Designing a minibinder against the toxin RelE

The target is the addiction module toxin RelE.

Target sequence: MRVEYDPDFLKQLKKLDVRIRNRFKKVIIIFSKDPNNSVLNNHKLKDEWVGYRSIDVTNDYRAIYEEVKVGNETFAYFSAFGTHEELYSSIN

Starting binder sequence: MSVEVKEVSKDENGNIYVDLELYDDNGDEYYDFSLKASLEELKESLKDFLFVFADVSEEEIDEVAKEAIELIKEKLQ

The two are predicted to dock like this:
């Protein structure tokens, strides 16, 4: 799976503890090879996040992406990173 | 470390799509990634990516980002 990053996604990663960033770096390698790897807990989101998917990075942190067509290719476009509470609080 | 700019395109809204390869000093792995940003945001997004994914100094980040932006602008010509 090819990966594309939103500027705000990268800004969020930059602000975080280096240990969380390092975990994401490991997770994204797994995702790129097999986005359906069970360790990722990759699943569709509902309600206000319809059209988005979530992967687990740590016990609390999630990376949110959508499948986006760029020309004739489909990318995983990562647009949000945060804890479960942060991501779902901002919806409510 | 070194960067290769593979593909660059621009859409009707001014979004720039760039495909990049990043080679580390170990030569065992490289990062293959894409960015979507306005031209104004592109340099900062690239620097943020390098900060997150590369273990290099801010001076090297600035140098690599500057080189990549020059290459991207050439491909947009």
């Amino acid at each position: 799976m090819r990966v594309e990053y939103d500027p705000d996604f990268l800004k969020q990663l930059k602000k975080l503890d280096v240990r969380i960033r390092n975990r994401f770096k490991k997770v994204i390698i797994i995702f790129s090879k097999d986005p359906n790897n069970s360790v990722l807990n990759n699943h569709k989101l509902k309600d206000e996040w319809v059209g988005y998917r979530s992967i687990d990075v740590t016990n609390d942190y999630r990376a949110i992406y959508e499948e986006v067509k760029v020309g004739n290719e489909t990318f995983a476009y990562f647009s949000a990173f945060g804890t479960h509470e942060e991501l779902y609080s901002s919806i409510n | 470390m070194s960067v290769e700019v593979k593909e660059v395109s621009k859409d009707e809204n001014g979004n720039i799509y760039v495909d990049l390869e990043l080679y580390d000093d170990n030569g065992d792995e490289y990062y293959d990634f894409s960015l979507k940003a306005s031209l104004e945001e592109l340099k900062e997004s690239l620097k943020d990516f390098l900060f997150v994914f590369a273990d290099v100094s801010e001076e090297e980040i600035d140098e690599v980002a500057k080189e990549a932006i020059e290459l991207i602008k050439e491909k947009l010509q």

Every structure and binding outcome here comes from prediction, and none has been measured.

1. Problem: Binder phenylalanine 49, in helix 1, rests against target Tyr5 and Leu10. Does mutating it to methionine gain or lose affinity relative to the starting design, our reference? Solution: It loses predicted affinity, so the reference stands. Met49 keeps Leu10 but loses Tyr5, and binder Ser34 loses its backbone hydrogen bonds to target Val3 and Tyr5. The aromatic ring probably helps hold the two proteins' strands together.

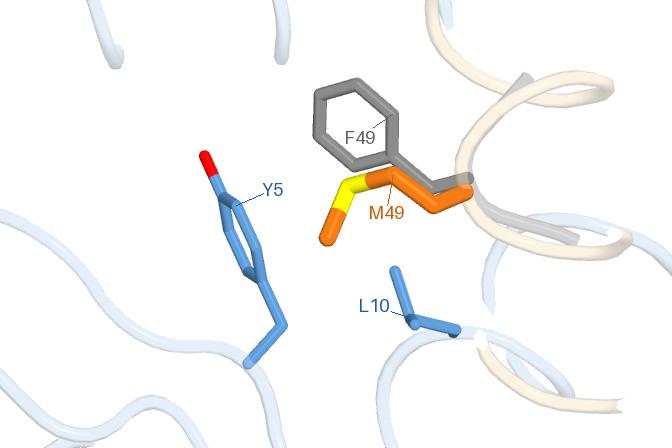
Phenylalanine 49 to methionine beside target Tyr5 and Leu10, with the old side chain gray, the new one orange and target residues blue. Each close-up shows one of several predicted models, with close polar atoms joined by dashes; the discussion ignores those that don't recur across predictions.

2. Problem: Binder isoleucine 69, in helix 2, has no lasting target contact. What does mutating it to methionine do to predicted binding? Solution: Improvement. This variant becomes the reference. Met69 makes no lasting contact either, so the contacts leave the gain unexplained.

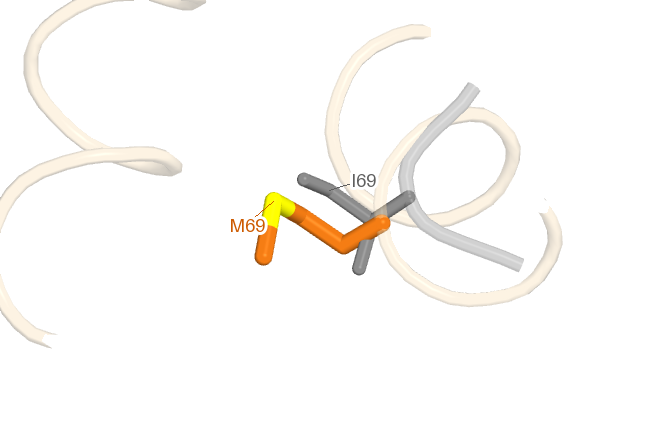
Isoleucine 69 to methionine, with no target residue close enough to draw.

3. Problem: Suppose we mutate binder asparagine 15, off the interface in strand 2, to lysine. What happens? Solution: Binding is expected to weaken, and Asn15 stays. Lys15 does not engage the target, but binder Lys36 loses its hold on target Tyr5 and Tyr77. Any effect appears indirect.

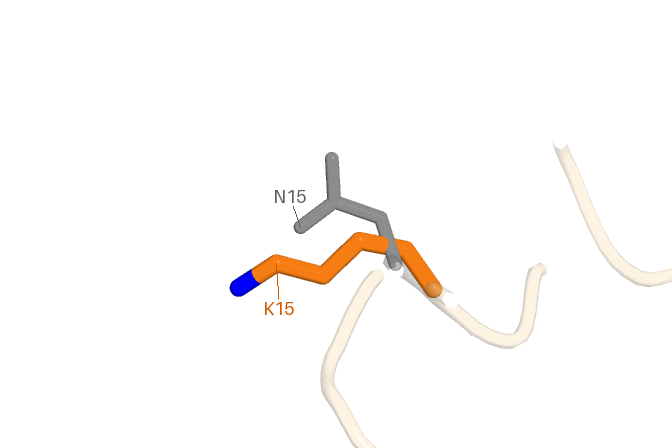
Asparagine 15 to lysine, with no target residue nearby.

4. Problem: This variant changes tyrosine 17 to phenylalanine, serine 34 to alanine, leucine 35 to phenylalanine and glutamate 44 to lysine. Binder Tyr17 grazes target Glu4, and Glu44 makes no contact; in strand 3, Ser34 pairs with the backbone of target Tyr5, which Leu35 brushes. Is the target bound less tightly? Solution: Yes, far less tightly in the prediction, and the reference stands. Phe17 reaches target Val70, but Phe35 makes no steady contact, and binder positions 34 and 36 lose their backbone bonds to Tyr5. Disrupted strand pairing is a likely cause, though no single mutation can be blamed.

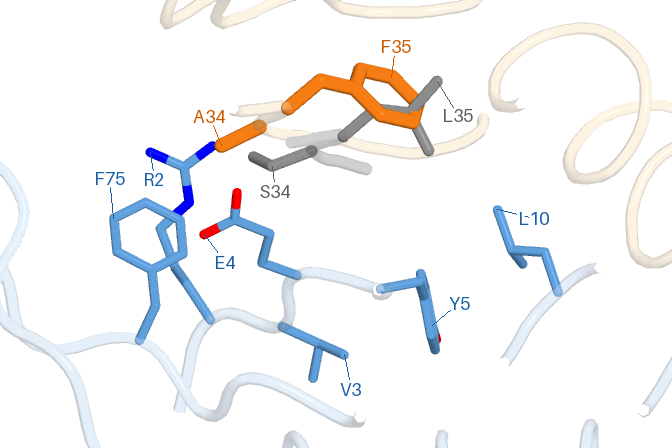
Serine 34 to alanine and leucine 35 to phenylalanine, near target Val3, Glu4, Tyr5 and Phe75.

5. Problem: Take tyrosine 17 to asparagine, serine 45 to phenylalanine and phenylalanine 51 to tryptophan. Binder Tyr17 skims target Glu4; in helix 1, Ser45 meets target Pro7, and Phe51 meets target Lys14 and Arg21. Does the target get a stronger partner? Solution: No, a far weaker one is predicted, and we keep the reference. Phe45 spreads across target Tyr5, Asp6, Pro7 and Leu10, but Trp51 loses Arg21 and binder Lys36 loses its contacts. The added bulk may shift the binder.

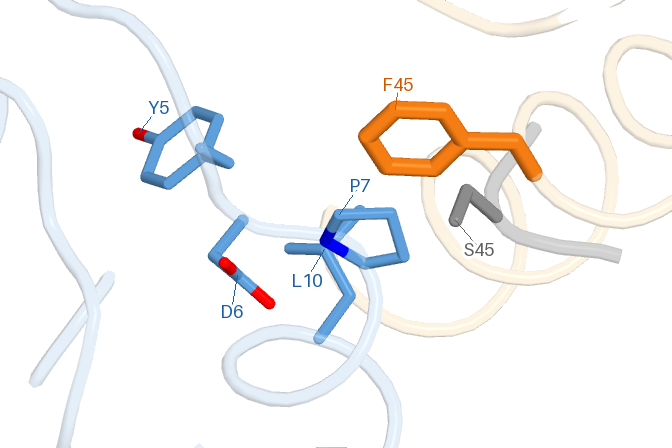
Serine 45 to phenylalanine, with target Tyr5, Asp6, Pro7 and Leu10.

6. Problem: Consider lysine 36 to tyrosine, alanine 37 to glycine, aspartate 48 to asparagine and phenylalanine 49 to isoleucine. Binder Lys36 contacts target Glu4, Tyr5 and Tyr77, Ala37 grazes target Pro7, Asp48 forms a salt bridge with target Lys14, and Phe49 covers target Tyr5 and Leu10. Does this variant reduce affinity? Solution: Yes, computed affinity falls sharply, so it is dropped. Tyr36 and Gly37 disengage, Asn48 trades the salt bridge for a hydrogen bond, and Ile49 loses Tyr5. Lost charge pairing and aromatic packing may both contribute.

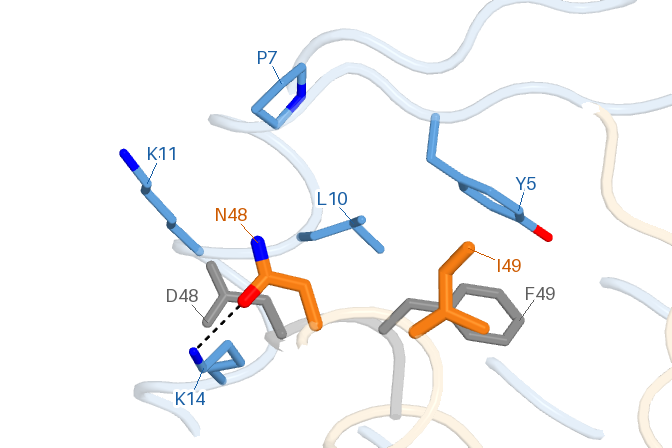
Aspartate 48 to asparagine and phenylalanine 49 to isoleucine, near target Tyr5, Leu10 and Lys14.

7. Problem: Binder lysine 36 lies against target Glu4 and Tyr77 and shares a backbone bond with target Tyr5. Tell me whether mutating it to arginine gains or loses affinity. Solution: It loses predicted affinity, and the reference holds. Arg36 forms a salt bridge with Glu4 but gives up Tyr77 and the backbone bond, apparently a poor trade in this setting.

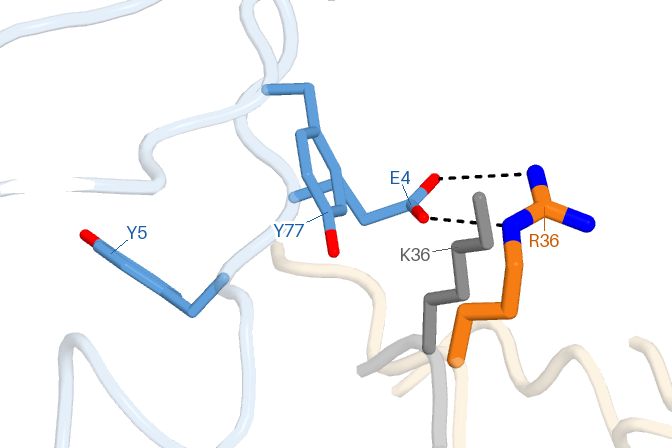
Lysine 36 to arginine, with target Glu4, Tyr5 and Tyr77.

8. Problem: Lysine 6 to leucine, glutamate 12 to lysine and glutamate 29 to leucine alter binder sites off the interface, while serine 45 to valine alters one touching target Pro7. Which word describes their joint effect on binding? Solution: Decline, predicted to be steep, so none is kept. Val45 still touches Pro7, yet binder Lys36 loses its contacts. The mutated sites offer no direct explanation.

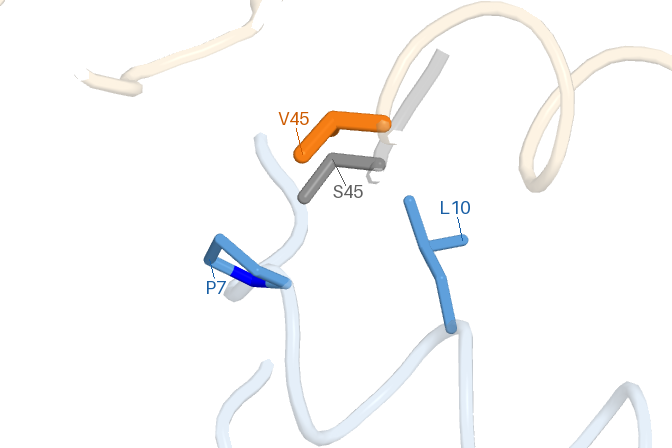
Serine 45 to valine, beside target Pro7 and Leu10.

9. Problem: Suppose we mutate phenylalanine 33 to glutamate, leucine 35 to valine and valine 52 to threonine. The first two lightly touch the target strand around Tyr5, while binder Val52, in helix 1, nestles against target Leu13, Lys14 and Arg21. What happens? Solution: Binding is expected to weaken greatly, and the reference remains. Glu33 hydrogen-bonds to Tyr5 and Val35 meets target Leu10, but Thr52 retains only Arg21. A hydroxyl probably suits this patch of leucine and long side-chain stems poorly, though it is not tested alone.

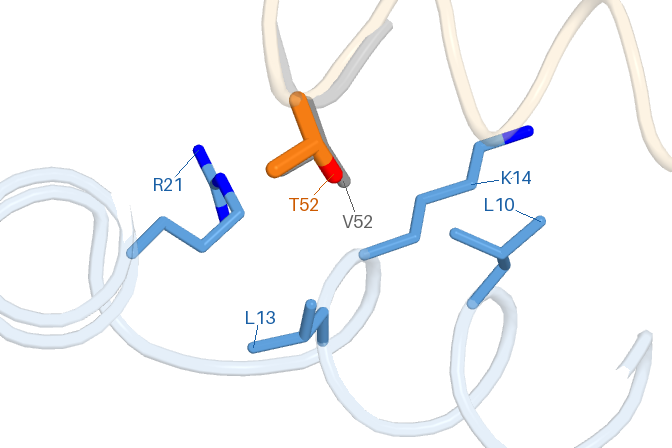
Valine 52 to threonine, with target Leu10, Leu13, Lys14 and Arg21.

10. Problem: Combine tyrosine 17 to arginine, aspartate 19 to tyrosine, lysine 36 to arginine and serine 45 to valine. In binder strand 2, Tyr17 grazes target Glu4 and Asp19 forms a salt bridge with target Arg2; Lys36 contacts target Glu4, Tyr5 and Tyr77, and Ser45 meets target Pro7. Is the target bound less tightly? Solution: No, more tightly by prediction, and this becomes the reference. Arg17 and Arg36 both form salt bridges with Glu4, Arg17 also reaches target Val70, Tyr19 leans on Arg2, and Val45 keeps Pro7. Positive charge gathered around Glu4 plausibly helps. Since Arg36 alone is unfavorable, the gain seems to require one or more of its companions.

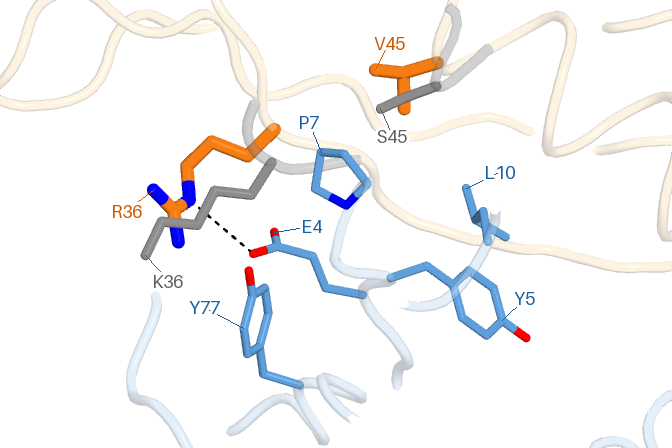
Lysine 36 to arginine and serine 45 to valine, near target Glu4, Tyr5, Pro7 and Tyr77.

11. Problem: Take arginine 17 to lysine, leucine 35 to glutamine, phenylalanine 49 to glutamine and valine 52 to threonine. Binder Arg17 pairs with target Glu4, Leu35 and Phe49 touch target Tyr5, and Val52 sits against target Leu13, Lys14 and Arg21. Is this a stronger partner? Solution: No, it is modelled as far weaker and is set aside. Lys17 leaves Glu4 and lies near the like-charged target Arg2. Both glutamines contact Tyr5, but Gln49 loses target Leu10 and Thr52 makes only glancing contacts. Charge repulsion and poorer hydrophobic packing are plausible causes.

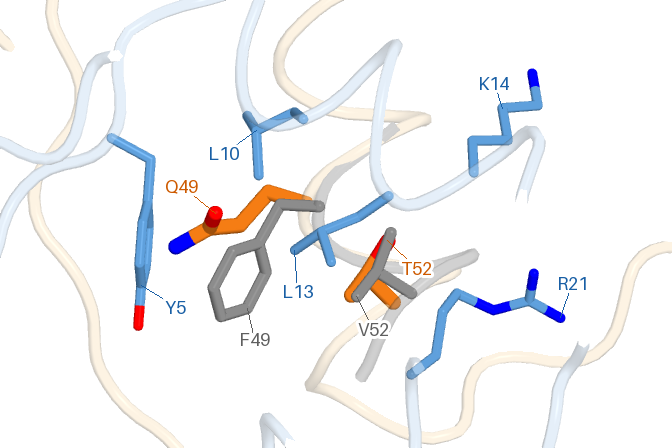
Valine 52 to threonine and phenylalanine 49 to glutamine, with target Tyr5, Leu10, Leu13, Lys14 and Arg21.

12. Problem: Binder aspartate 28 lies in a loop without lasting target contact. Does mutating it to asparagine reduce affinity? Solution: No, predicted affinity is about the same, and Asp28 stays. Asn28 is also off the interface, so this charge probably matters little.

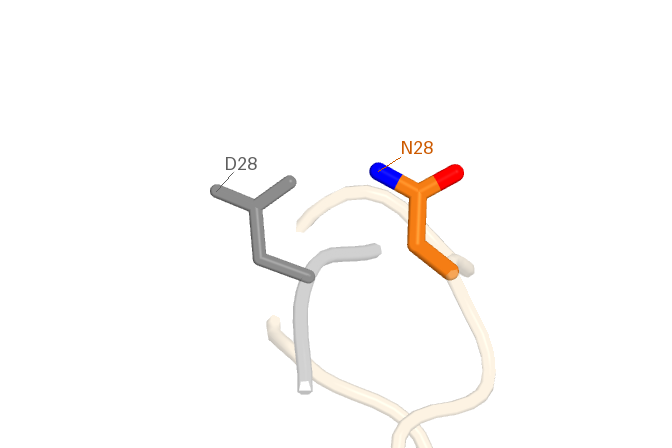
Aspartate 28 to asparagine, with the old binder laid onto the new pose and no target residue nearby.

13. Problem: Consider tyrosine 19 to arginine, serine 34 to glycine and valine 52 to isoleucine. Binder Tyr19 leans on target Arg2, Ser34 pairs with the target strand and touches its Glu4 and nearby Phe75, and Val52 meets target Leu13, Lys14 and Arg21. Is affinity gained or lost? Solution: Predicted affinity is gained, making this the reference. Despite lying near Arg2, Arg19 forms a salt bridge with Glu4, touches Phe75 and hydrogen-bonds to the backbone of target Val3. Gly34 preserves the strand pairing, and Ile52 adds target Leu10. Both charge pairing and fuller packing may help, but their shares cannot be separated.

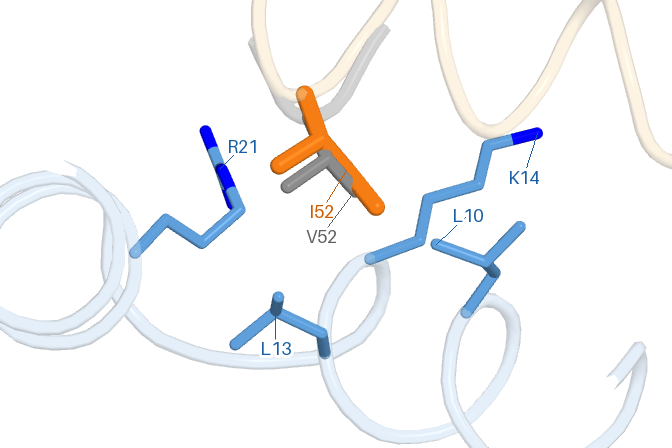
Valine 52 to isoleucine, with target Leu10, Leu13, Lys14 and Arg21.

14. Problem: Binder arginine 17 forms a salt bridge with target Glu4 and touches target Val70. What does mutating it to methionine do to predicted binding? Solution: Decline. Arg17 stays. Met17 holds neither contact, and binder Arg19 also loses its bridge to Glu4, suggesting that Arg17 helps organize its neighbors.

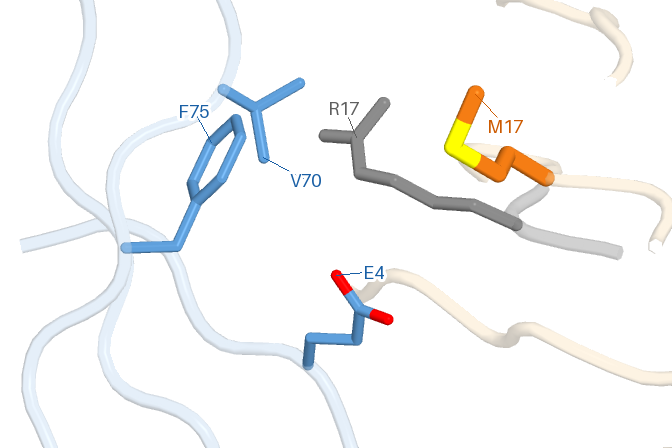
Arginine 17 to methionine, with target Glu4, Val70 and Phe75.

15. Problem: Suppose binder asparagine 13, in a loop off the interface, is mutated to glutamate. What happens to binding? Solution: Little change is predicted, and the reference stands. Glu13 finds no steady target partner, which probably explains why the added charge is tolerated.

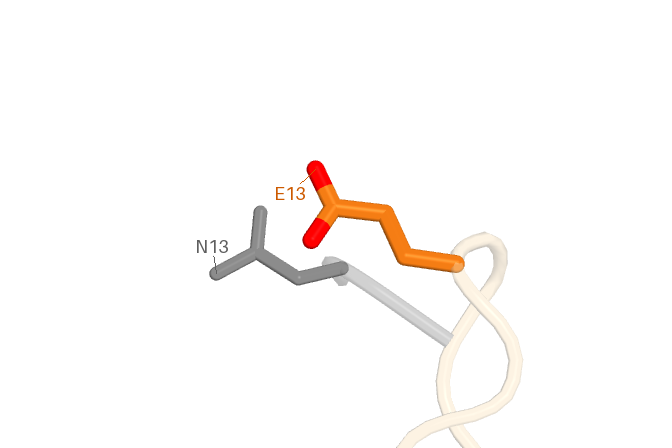
Asparagine 13 to glutamate, with no target residue close enough to draw.

16. Problem: Combine arginine 17 to leucine, aspartate 32 to valine, arginine 36 to phenylalanine and phenylalanine 51 to histidine. Both binder arginines pair with target Glu4, Asp32 pairs with target Arg2, and Phe51 rests on target Lys14. Is the target bound less tightly? Solution: Yes, far less tightly by prediction, so the variant is dropped. It cannot be placed reliably on the target, leaving its contacts unknown. Removing the side chains behind those salt bridges is a plausible cause.

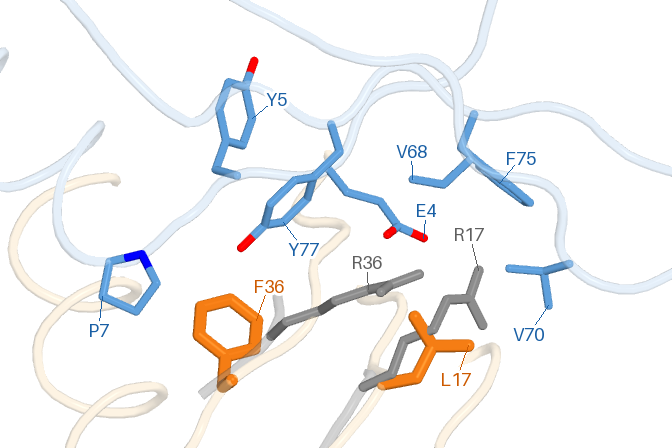
Arginine 36 to phenylalanine and arginine 17 to leucine, laid onto the earlier design's pose near target Glu4, Val70, Phe75 and Tyr77.

The best design is variant 13, predicted to bind far better than the start. Its new residues are Arg17, Arg19, Gly34, Arg36, Val45, Ile52 and Met69.

Final binder sequence: MSVEVKEVSKDENGNIRVRLELYDDNGDEYYDFGLRASLEELKEVLKDFLFIFADVSEEEIDEVAKEAMELIKEKLQ

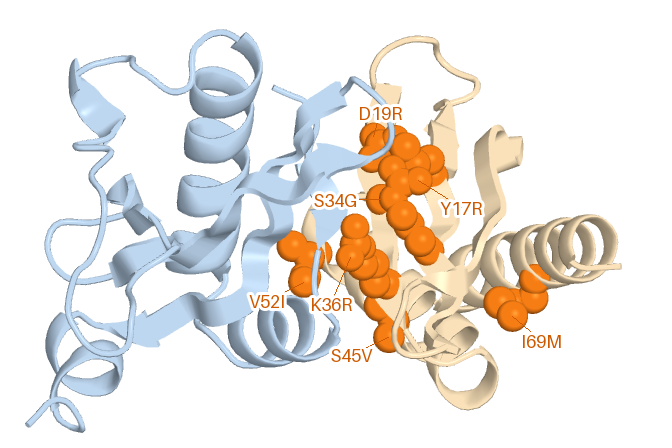
The final complex, with the target pale blue, the binder pale orange and side chains that differ from the start as orange spheres.

What, then, does RelE want from a binder? Along the binder's sheet, the predictions favor arginines at 17, 19 and 36 around target Glu4, with the clearest evidence for Arg17. They also favor keeping binder Asp32 opposite target Arg2, Phe33 against target Tyr5, and the backbone of position 34 paired with target Val3 and Tyr5.

Along binder helix 1, they favor an aromatic ring at 49 against target Tyr5 and Leu10, and a branched hydrophobic side chain at 52 beside target Leu13. Binder Val45, Phe51 and Phe53 extend this packing, while Asp48 pairs with target Lys14. Away from the interface, binder Met69 is favored for reasons the contacts do not reveal. The predictions argue against removing the charge at 17 or the ring at 49 and, less certainly because they come from combined mutations, against a polar residue at 52 or bulk that disturbs the strand pairing.